# Fitting a minibinder to an MSMEG_6728 family protein

The binder covers two adjoining patches on an MSMEG_6728 family protein from Actinomycetes. One is a helical face where lysines and arginines surround an isoleucine. The other is a loop of glycines and aromatic residues.

Target sequence: MQTFLPVPDLRASARALDSKRLGKQRIETLQIMRALTVPGYGWQHHPAVRMWRGYRPAVMAYQRETCDAWTDRGYADTCLEKTEAALALDPEDAAR

Starting binder, 94 residues: NIIKEYLDSKEFRKFLKKLIKKLKGVDPEEVIKKLKKMSPKEFIEELKKLSGGKVEKKLSGYKLFLEDFEENPEFFEISDIQEQFDDLSYALNQ

This is the structural model for those sequences.
């Protein structure tokens, strides 16, 4: 799992990725959110997951940008709704 | 398919033997043969039965991972599969 925000502008960061990397980023961001909120999901001790603990609204905001970029390129996406469902399981920090 | 490669690995065989060590009359090779023919949903339910429910939360988390893999297999690498199996194996050894 390798999830990073290269710049503070989340929209620009998502749209700077080529399509292969963007596609994987949507899945990795979902995995981070699930590791933060879903009991029993793996990777809970992974450095990327630990880095984002307490910042779930930012993870969700980036996911919206990556999934929007993906669908704007003409691809289908199910990661956005899955990530929103995972966030809803533990809505702490969701108001950010 | 990388899940089938993992099912043939020494790592999975060790995991399965540990999982079923308290079950009498269970042949690990026959269980592996059956697991290879299962859908991800059937595979997880079989592991829940074999574990006696011990790690149900971990198996439910693993089911979500497998569903994502089935939907988007091109974005997964063998290391992703191995990491999830290692996490499940750790939980079963506790």
């Amino acid at each position: 799992m390798q999830t990073f925000l290269p710049v503070p502008d989340l929209r620009a960061s998502a749209r700077a990725l080529d399509s292969k990397r963007l596609g994987k980023q949507r899945i990795e961001t979902l995995q981070i959110m699930r590791a933060l909120t879903v009991p029993g999901y793996g990777w809970q001790h992974h450095p990327a997951v630990r880095m984002w603990r307490g910042y779930r609204p930012a993870v969700m905001a980036y996911q919206r940008e990556t999934c929007d970029a993906w669908t704007d390129r003409g691809y289908a996406d199910t990661c956005l709704e899955k990530t929103e469902a995972a966030l809803a399981l533990d809505p702490e920090d969701a108001a950010r | 398919n990388i899940i089938k490669e993992y099912l043939d690995s020494k790592e999975f065989r060790k995991f399965l033997k540990k999982l079923i060590k308290k079950l009498k009359g269970v042949d690990p090779e026959e269980v592996i043969k059956k697991l290879k023919k299962m859908s991800p949903k059937e595979f997880i339910e079989e592991l829940k039965k074999l574990s006696g429910g011990k790690v149900e939360k971990k198996l439910s988390g693993y089911k979500l991972f497998l569903e994502d893999f089935e939907e988007n297999p091109e974005f997964f690498e063998i290391s992703d599969i191995q990491e999830q199996f290692d996490d499940l194996s750790y939980a079963l050894n506790q």

All structures and binding changes here are a computer model's predictions, not experimental observations. Each step mutates the parent, the best design so far, and is compared with it. Residues belong to the binder unless marked as the target's.

## Step 1

What do G61Y, F75L and F76Y do? G61 grazes target G40 and Y41. In a binder loop, F75 lies against target G23, K24, I27 and W70, and F76 also meets target I27.

Prediction: Binding is reduced, and the model cannot place the binder with confidence. Disturbed loop packing is one possible cause.

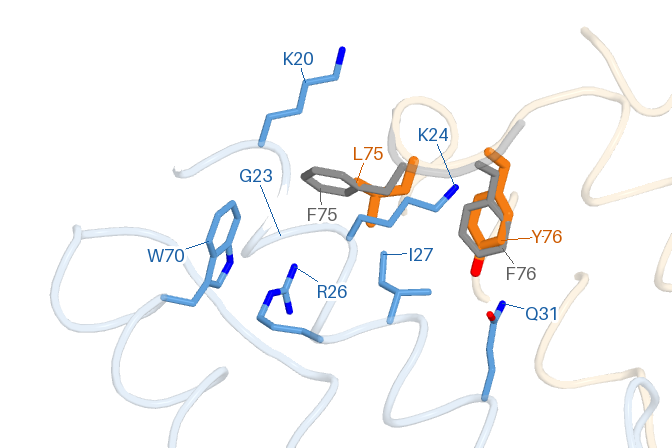
F75L and F76Y overlaid on the parent's pose near target K24, I27 and W70, with old side chains gray, new ones orange and target residues blue. Only one of the repeated predictions is pictured each time, with dashes for its possible hydrogen bonds; some don't hold up in repeat predictions, and the text doesn't count them.

## Step 2

How do F65M, E71A and F75A fare? F65 brushes target Q31 and Y41, E71 hydrogen-bonds to target T78 and pairs with target K82, and F75 covers target I27.

Prediction: The modelled interface deteriorates, leaving no reliable pose. The alanines probably sacrifice both charge pairing and nonpolar contact.

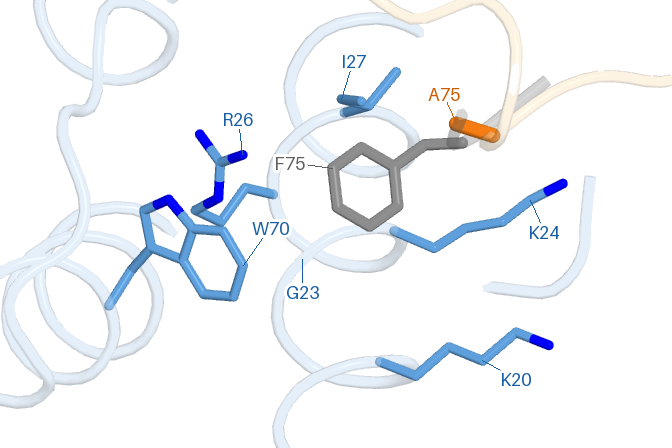
F75A overlaid on the parent's pose near target K24, I27 and W70.

## Step 3

What about L64F, D68E, E83K and Q84M? L64 touches target R34, D68 forms salt bridges with target R34 and K82, and E83 and Q84 meet target W43.

Prediction: Binding is reduced. The binder's placement is uncertain, so contacts cannot explain why.

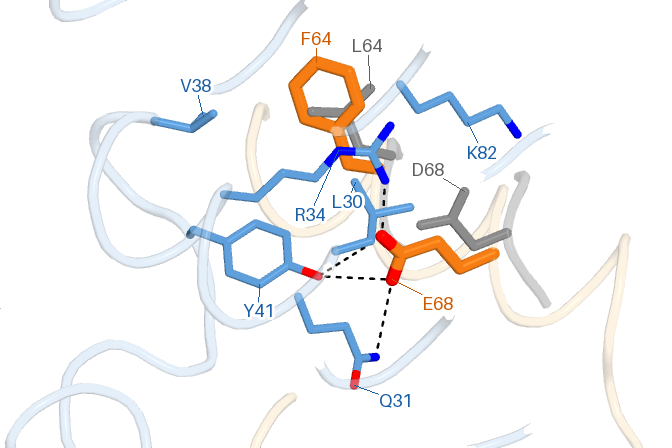
D68E and L64F with target R34, Y41 and K82.

## Step 4

What follows from K58N, K63L and N93S? Only K58, in helix 5, has a steady partner, target G40.

Prediction: Binding is improved, and this becomes the parent. N58 hydrogen-bonds to the backbone of target G40, while L63 and S93 make no lasting contact. A short amide may suit that backbone, though its contribution is not isolated.

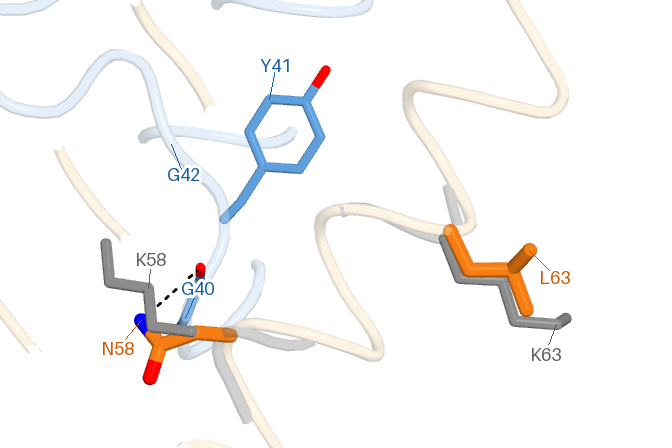
K58N and K63L with target G40, Y41 and G42.

## Step 5

How do L64Q, E71M, D80R and Q84A compare? L64 touches target R34 and V38, E71 engages target T78 and K82, D80 pairs with target K24, and Q84 hydrogen-bonds to target G42.

Prediction: The modelled interface deteriorates. The binder shifts, bringing Q64 against target I27, L30 and C79. Losing the acidic partners of the target's lysines may undo the earlier arrangement.

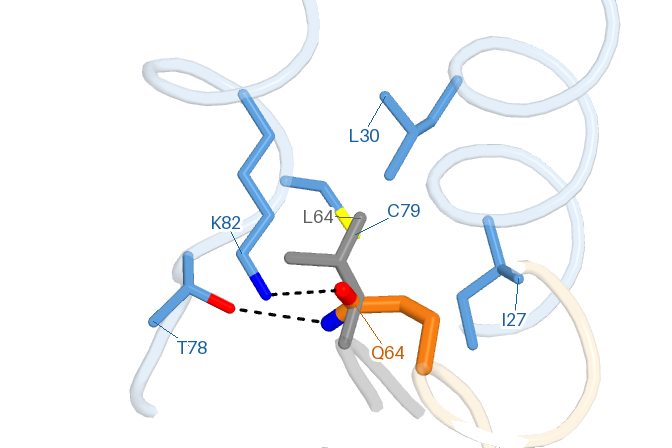
L64Q near target I27, T78 and K82, with the parent overlaid on the new pose.

## Step 6

What happens with I3L, N72E, Q84Y and Y90I? N72 rests on target I27 and Q84 bonds to the backbone of target G42. I3 and Y90 lack steady partners.

Prediction: The modelled interface improves, and all four mutations are kept. E72 adds a salt bridge to target R26. Y84 and F65 settle against target W43, which loses its hydrogen bond to E83. Charge pairing and aromatic packing may both help.

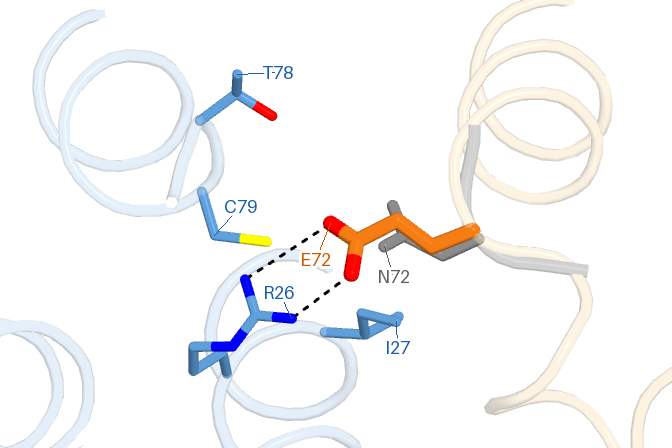
N72E with target R26 and I27.

## Step 7

What do E71K, E72K and E83R do? E71 and E72 pair with target K82 and R26 respectively, while E83 skims target W43 and H46.

Prediction: Binding is sharply reduced. R83 lies against target W43 and H46, but K71 sits near target K82, K72 disengages, and F75 loses target K24. Repulsion from the positive face is the likely cause.

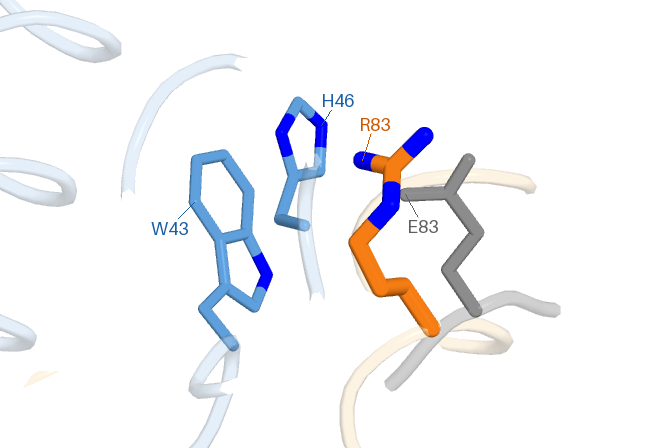
E83R with target W43 and H46.

## Step 8

How about L64P, F76Y and E83Q? L64 contacts target R34 and Y41, F76 meets target I27, and E83 is peripheral.

Prediction: The modelled interface deteriorates. Y76 gains a hydrogen bond to target Q31 and P64 retains leucine's partners, but Y84 leaves target W43. Proline may also strain helix 5.

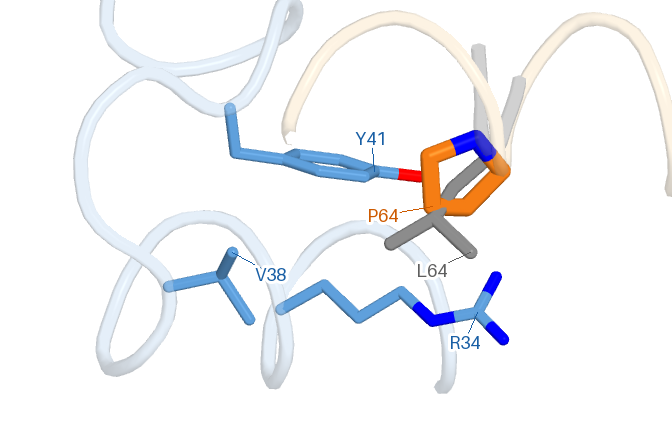
L64P with target R34, V38 and Y41.

## Step 9

Where do L64V, E72F, F76N and D87I lead? L64 meets target R34 and Y41, E72 pairs with target R26, F76 touches target I27, and D87 hydrogen-bonds to the backbone of target W43.

Prediction: Binding is greatly reduced, with no dependable pose. Swapping polar and nonpolar character at established contacts probably mismatches the surfaces.

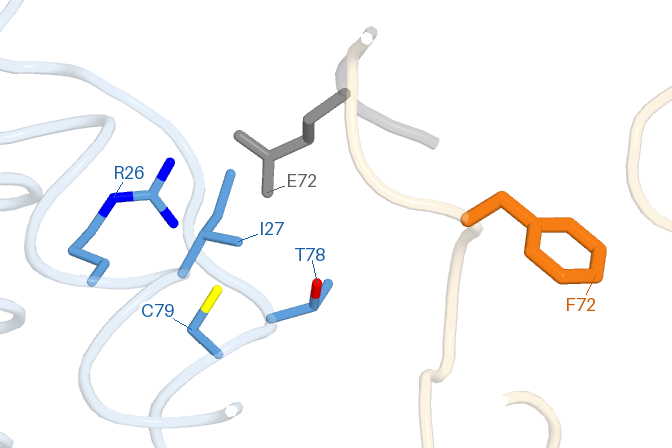
E72F overlaid on the parent's pose near target R26 and I27.

## Step 10

What comes of E72L, F76L and Y84F? E72 pairs with target R26 and, like F76, touches target I27. Y84 leans on target W43.

Prediction: The modelled interface deteriorates badly, and no convincing placement emerges. Removing E72's charge may again contribute.

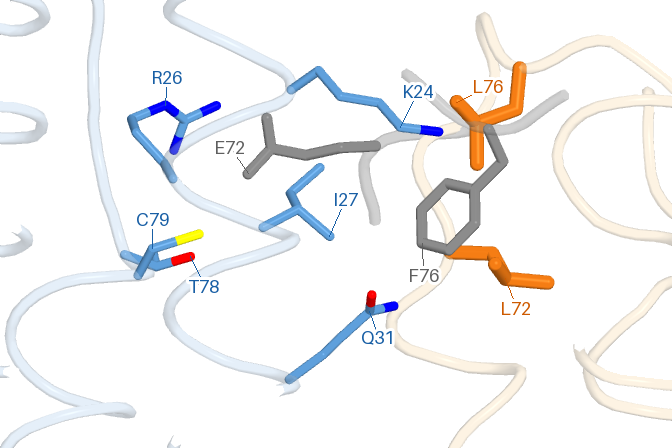
F76L and E72L overlaid on the parent's pose near target R26, I27 and Q31.

## Step 11

How do K57Y, L64V, E71K and E77S fare? L64 contacts target R34 and Y41, and E71 engages target T78 and K82. E77 grazes target K24, while K57 has no regular partner.

Prediction: Binding is strongly reduced, and the pose is unresolved. As in step 7, K71 may repel target K82.

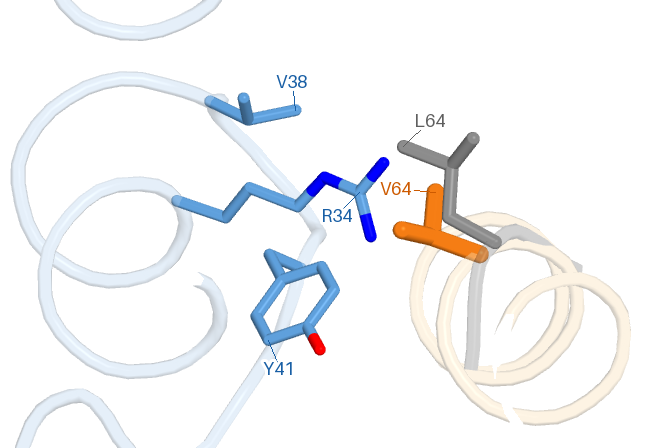
L64V overlaid on the parent's pose near target R34 and Y41.

## Step 12

What about I44V, S60D and Y62L? I44 and S60 make no steady contact, and Y62 only brushes target G40 and G42.

Prediction: Binding is greatly improved, giving a new parent. None of the new residues holds the target, yet E71 now nestles against target T78, and Y84 meets target Y41 and hydrogen-bonds to the backbone of target G42. The benefit seems indirect, perhaps through how the helices sit.

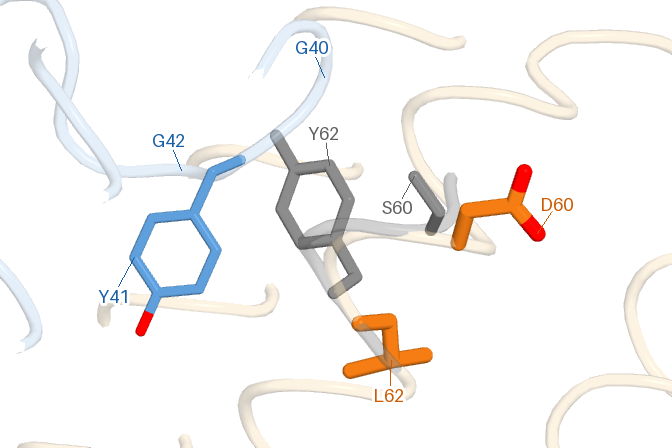
Y62L and S60D with target G40, Y41 and G42.

## Step 13

What do L23R, K54R and I78L do? These positions, in loops and helix 6, lack stable target contacts.

Prediction: Binding is essentially unchanged, probably because the replacements also stay out of the interface. The parent stands.

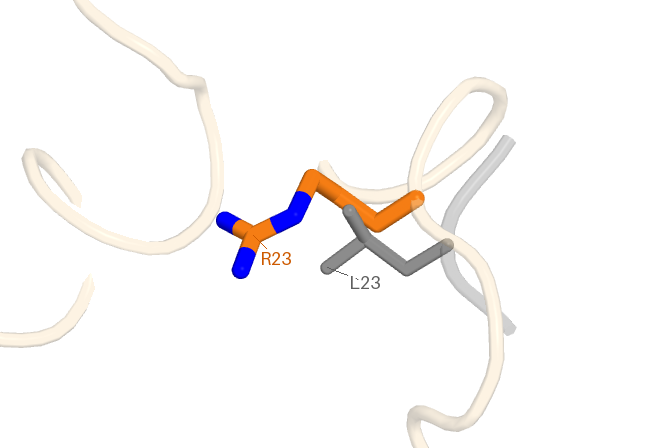
L23R, with no target residue close enough to draw.

## Step 14

How do E71G, F75H, E77Q and D87N compare? E71 engages target T78 and K82, F75 covers the patch around target I27, E77 skims target K24, and D87 bonds to target W43.

Prediction: The modelled interface deteriorates despite new hydrogen bonds elsewhere. G71 disengages, H75 loses target K20 and I27, and N87 drops the backbone bond. Any of these losses could matter.

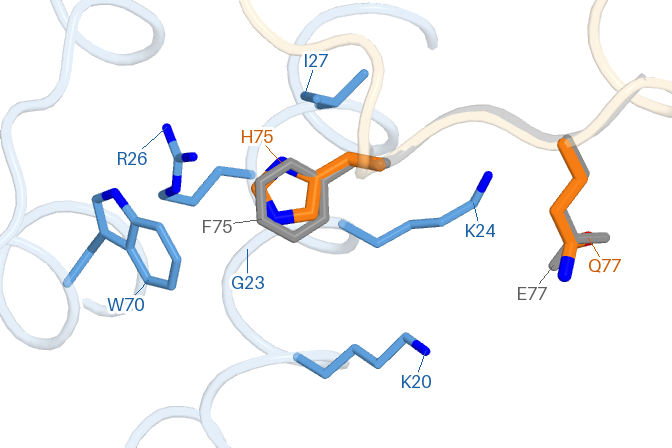
F75H and E77Q with target K24, I27 and W70.

## Step 15

What follows from L64E, F65Y, E71R and E83Q? L64 touches target R34 and Y41, and E71 pairs with target K82. F65 rests on target W43, which E83 grazes.

Prediction: Binding is much reduced. E64 gains a salt bridge to target R34, but R71 puts positive charge beside target K82, and F75 loses its backbone bond to target K24. Repulsion plausibly outweighs the new pairing.

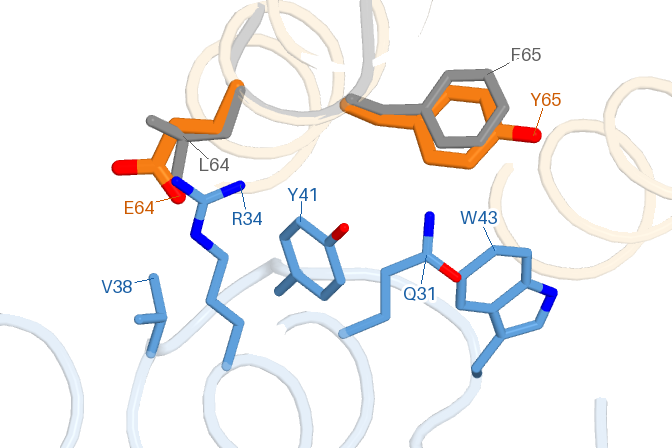
L64E and F65Y with target R34, Y41 and W43.

## Step 16

What happens with L23R, V31A and I32V? Neither loop residue L23 nor the helix 3 pair consistently reaches the target.

Prediction: Binding is about the same, so the parent stays. The new residues likewise find no partners, which may explain the tolerance.

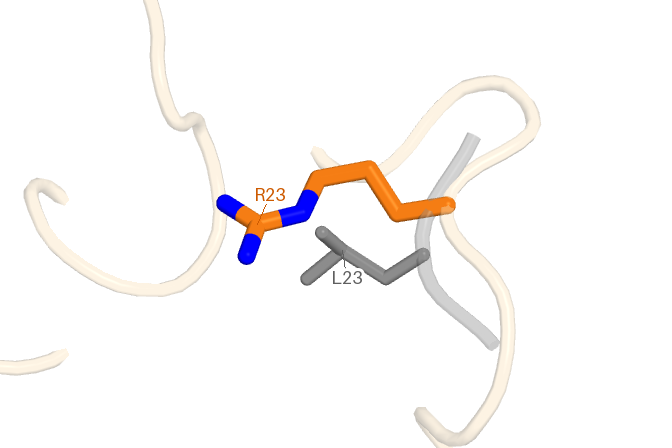
L23R, with no target residue in drawing range.

## Step 17

How about V55T, L64S and Y84F? V55 has no steady partner, and L64 meets target R34 and Y41. Y84 lies along target Y41, G42 and W43, hydrogen-bonding to the glycine.

Prediction: The modelled interface deteriorates. S64 loses target R34, and F84 keeps its aromatic neighbours but loses target G42. The smaller side chain at 64, the missing hydroxyl at 84, or both may be responsible.

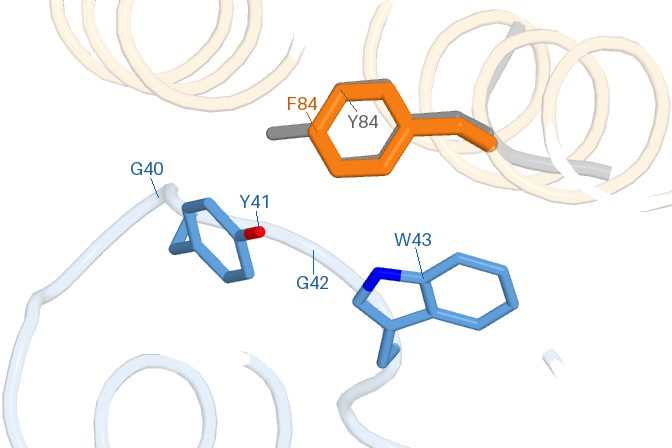
Y84F with target Y41, G42 and W43.

## Step 18

Where do E71S, F75V and F76I lead? E71 engages target T78 and K82, both phenylalanines touch target I27, and F75 also reaches target K20, G23, K24 and W70.

Prediction: Binding is sharply reduced. S71 trades the salt bridge for a hydrogen bond, V75 loses target K20 and W70, and I76 scarcely reaches target I27. E72 gains bonds to target T78 but approaches the negative target D77. The smaller side chains probably cannot span this face.

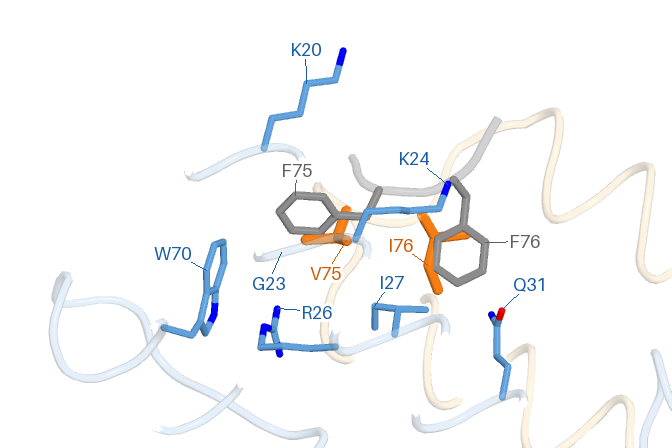
F75V and F76I with target K20, I27 and W70.

## What this target wants

The best design comes from step 12, with predicted binding greatly improved over the start and a confidently modelled interface. It carries I3L, I44V, K58N, S60D, Y62L, K63L, N72E, Q84Y, Y90I and N93S.

Final sequence: NILKEYLDSKEFRKFLKKLIKKLKGVDPEEVIKKLKKMSPKEFVEELKKLSGGKVEKNLDGLLLFLEDFEEEPEFFEISDIQEYFDDLSIALSQ

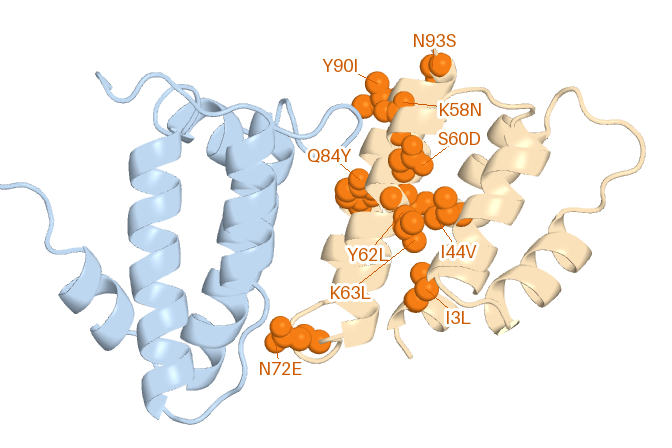
The final complex, with the target pale blue, the binder pale orange and side chains that differ from the start as orange spheres.

The predictions favor acids facing the target's positive residues: D68 for target R34 and K82, E71 for target K82, E72 for target R26, and D80 for target K24. Alongside them, the rings of F75 and F76 cover target I27. Around the target's aromatic loop, they favor nonpolar L64 against target R34 and Y41, aromatic F65 and Y84 against target W43, and hydrogen bonds from Y84 and D87 to the target's backbone.

Because mutations come in groups, these individual preferences remain inferences. The model's results argue against positive charge at binder position 71, removing the acid at 72, and shrinking the rings at 75 and 76. They also suggest exploring positions just outside the interface, where changes may help existing contacts fit.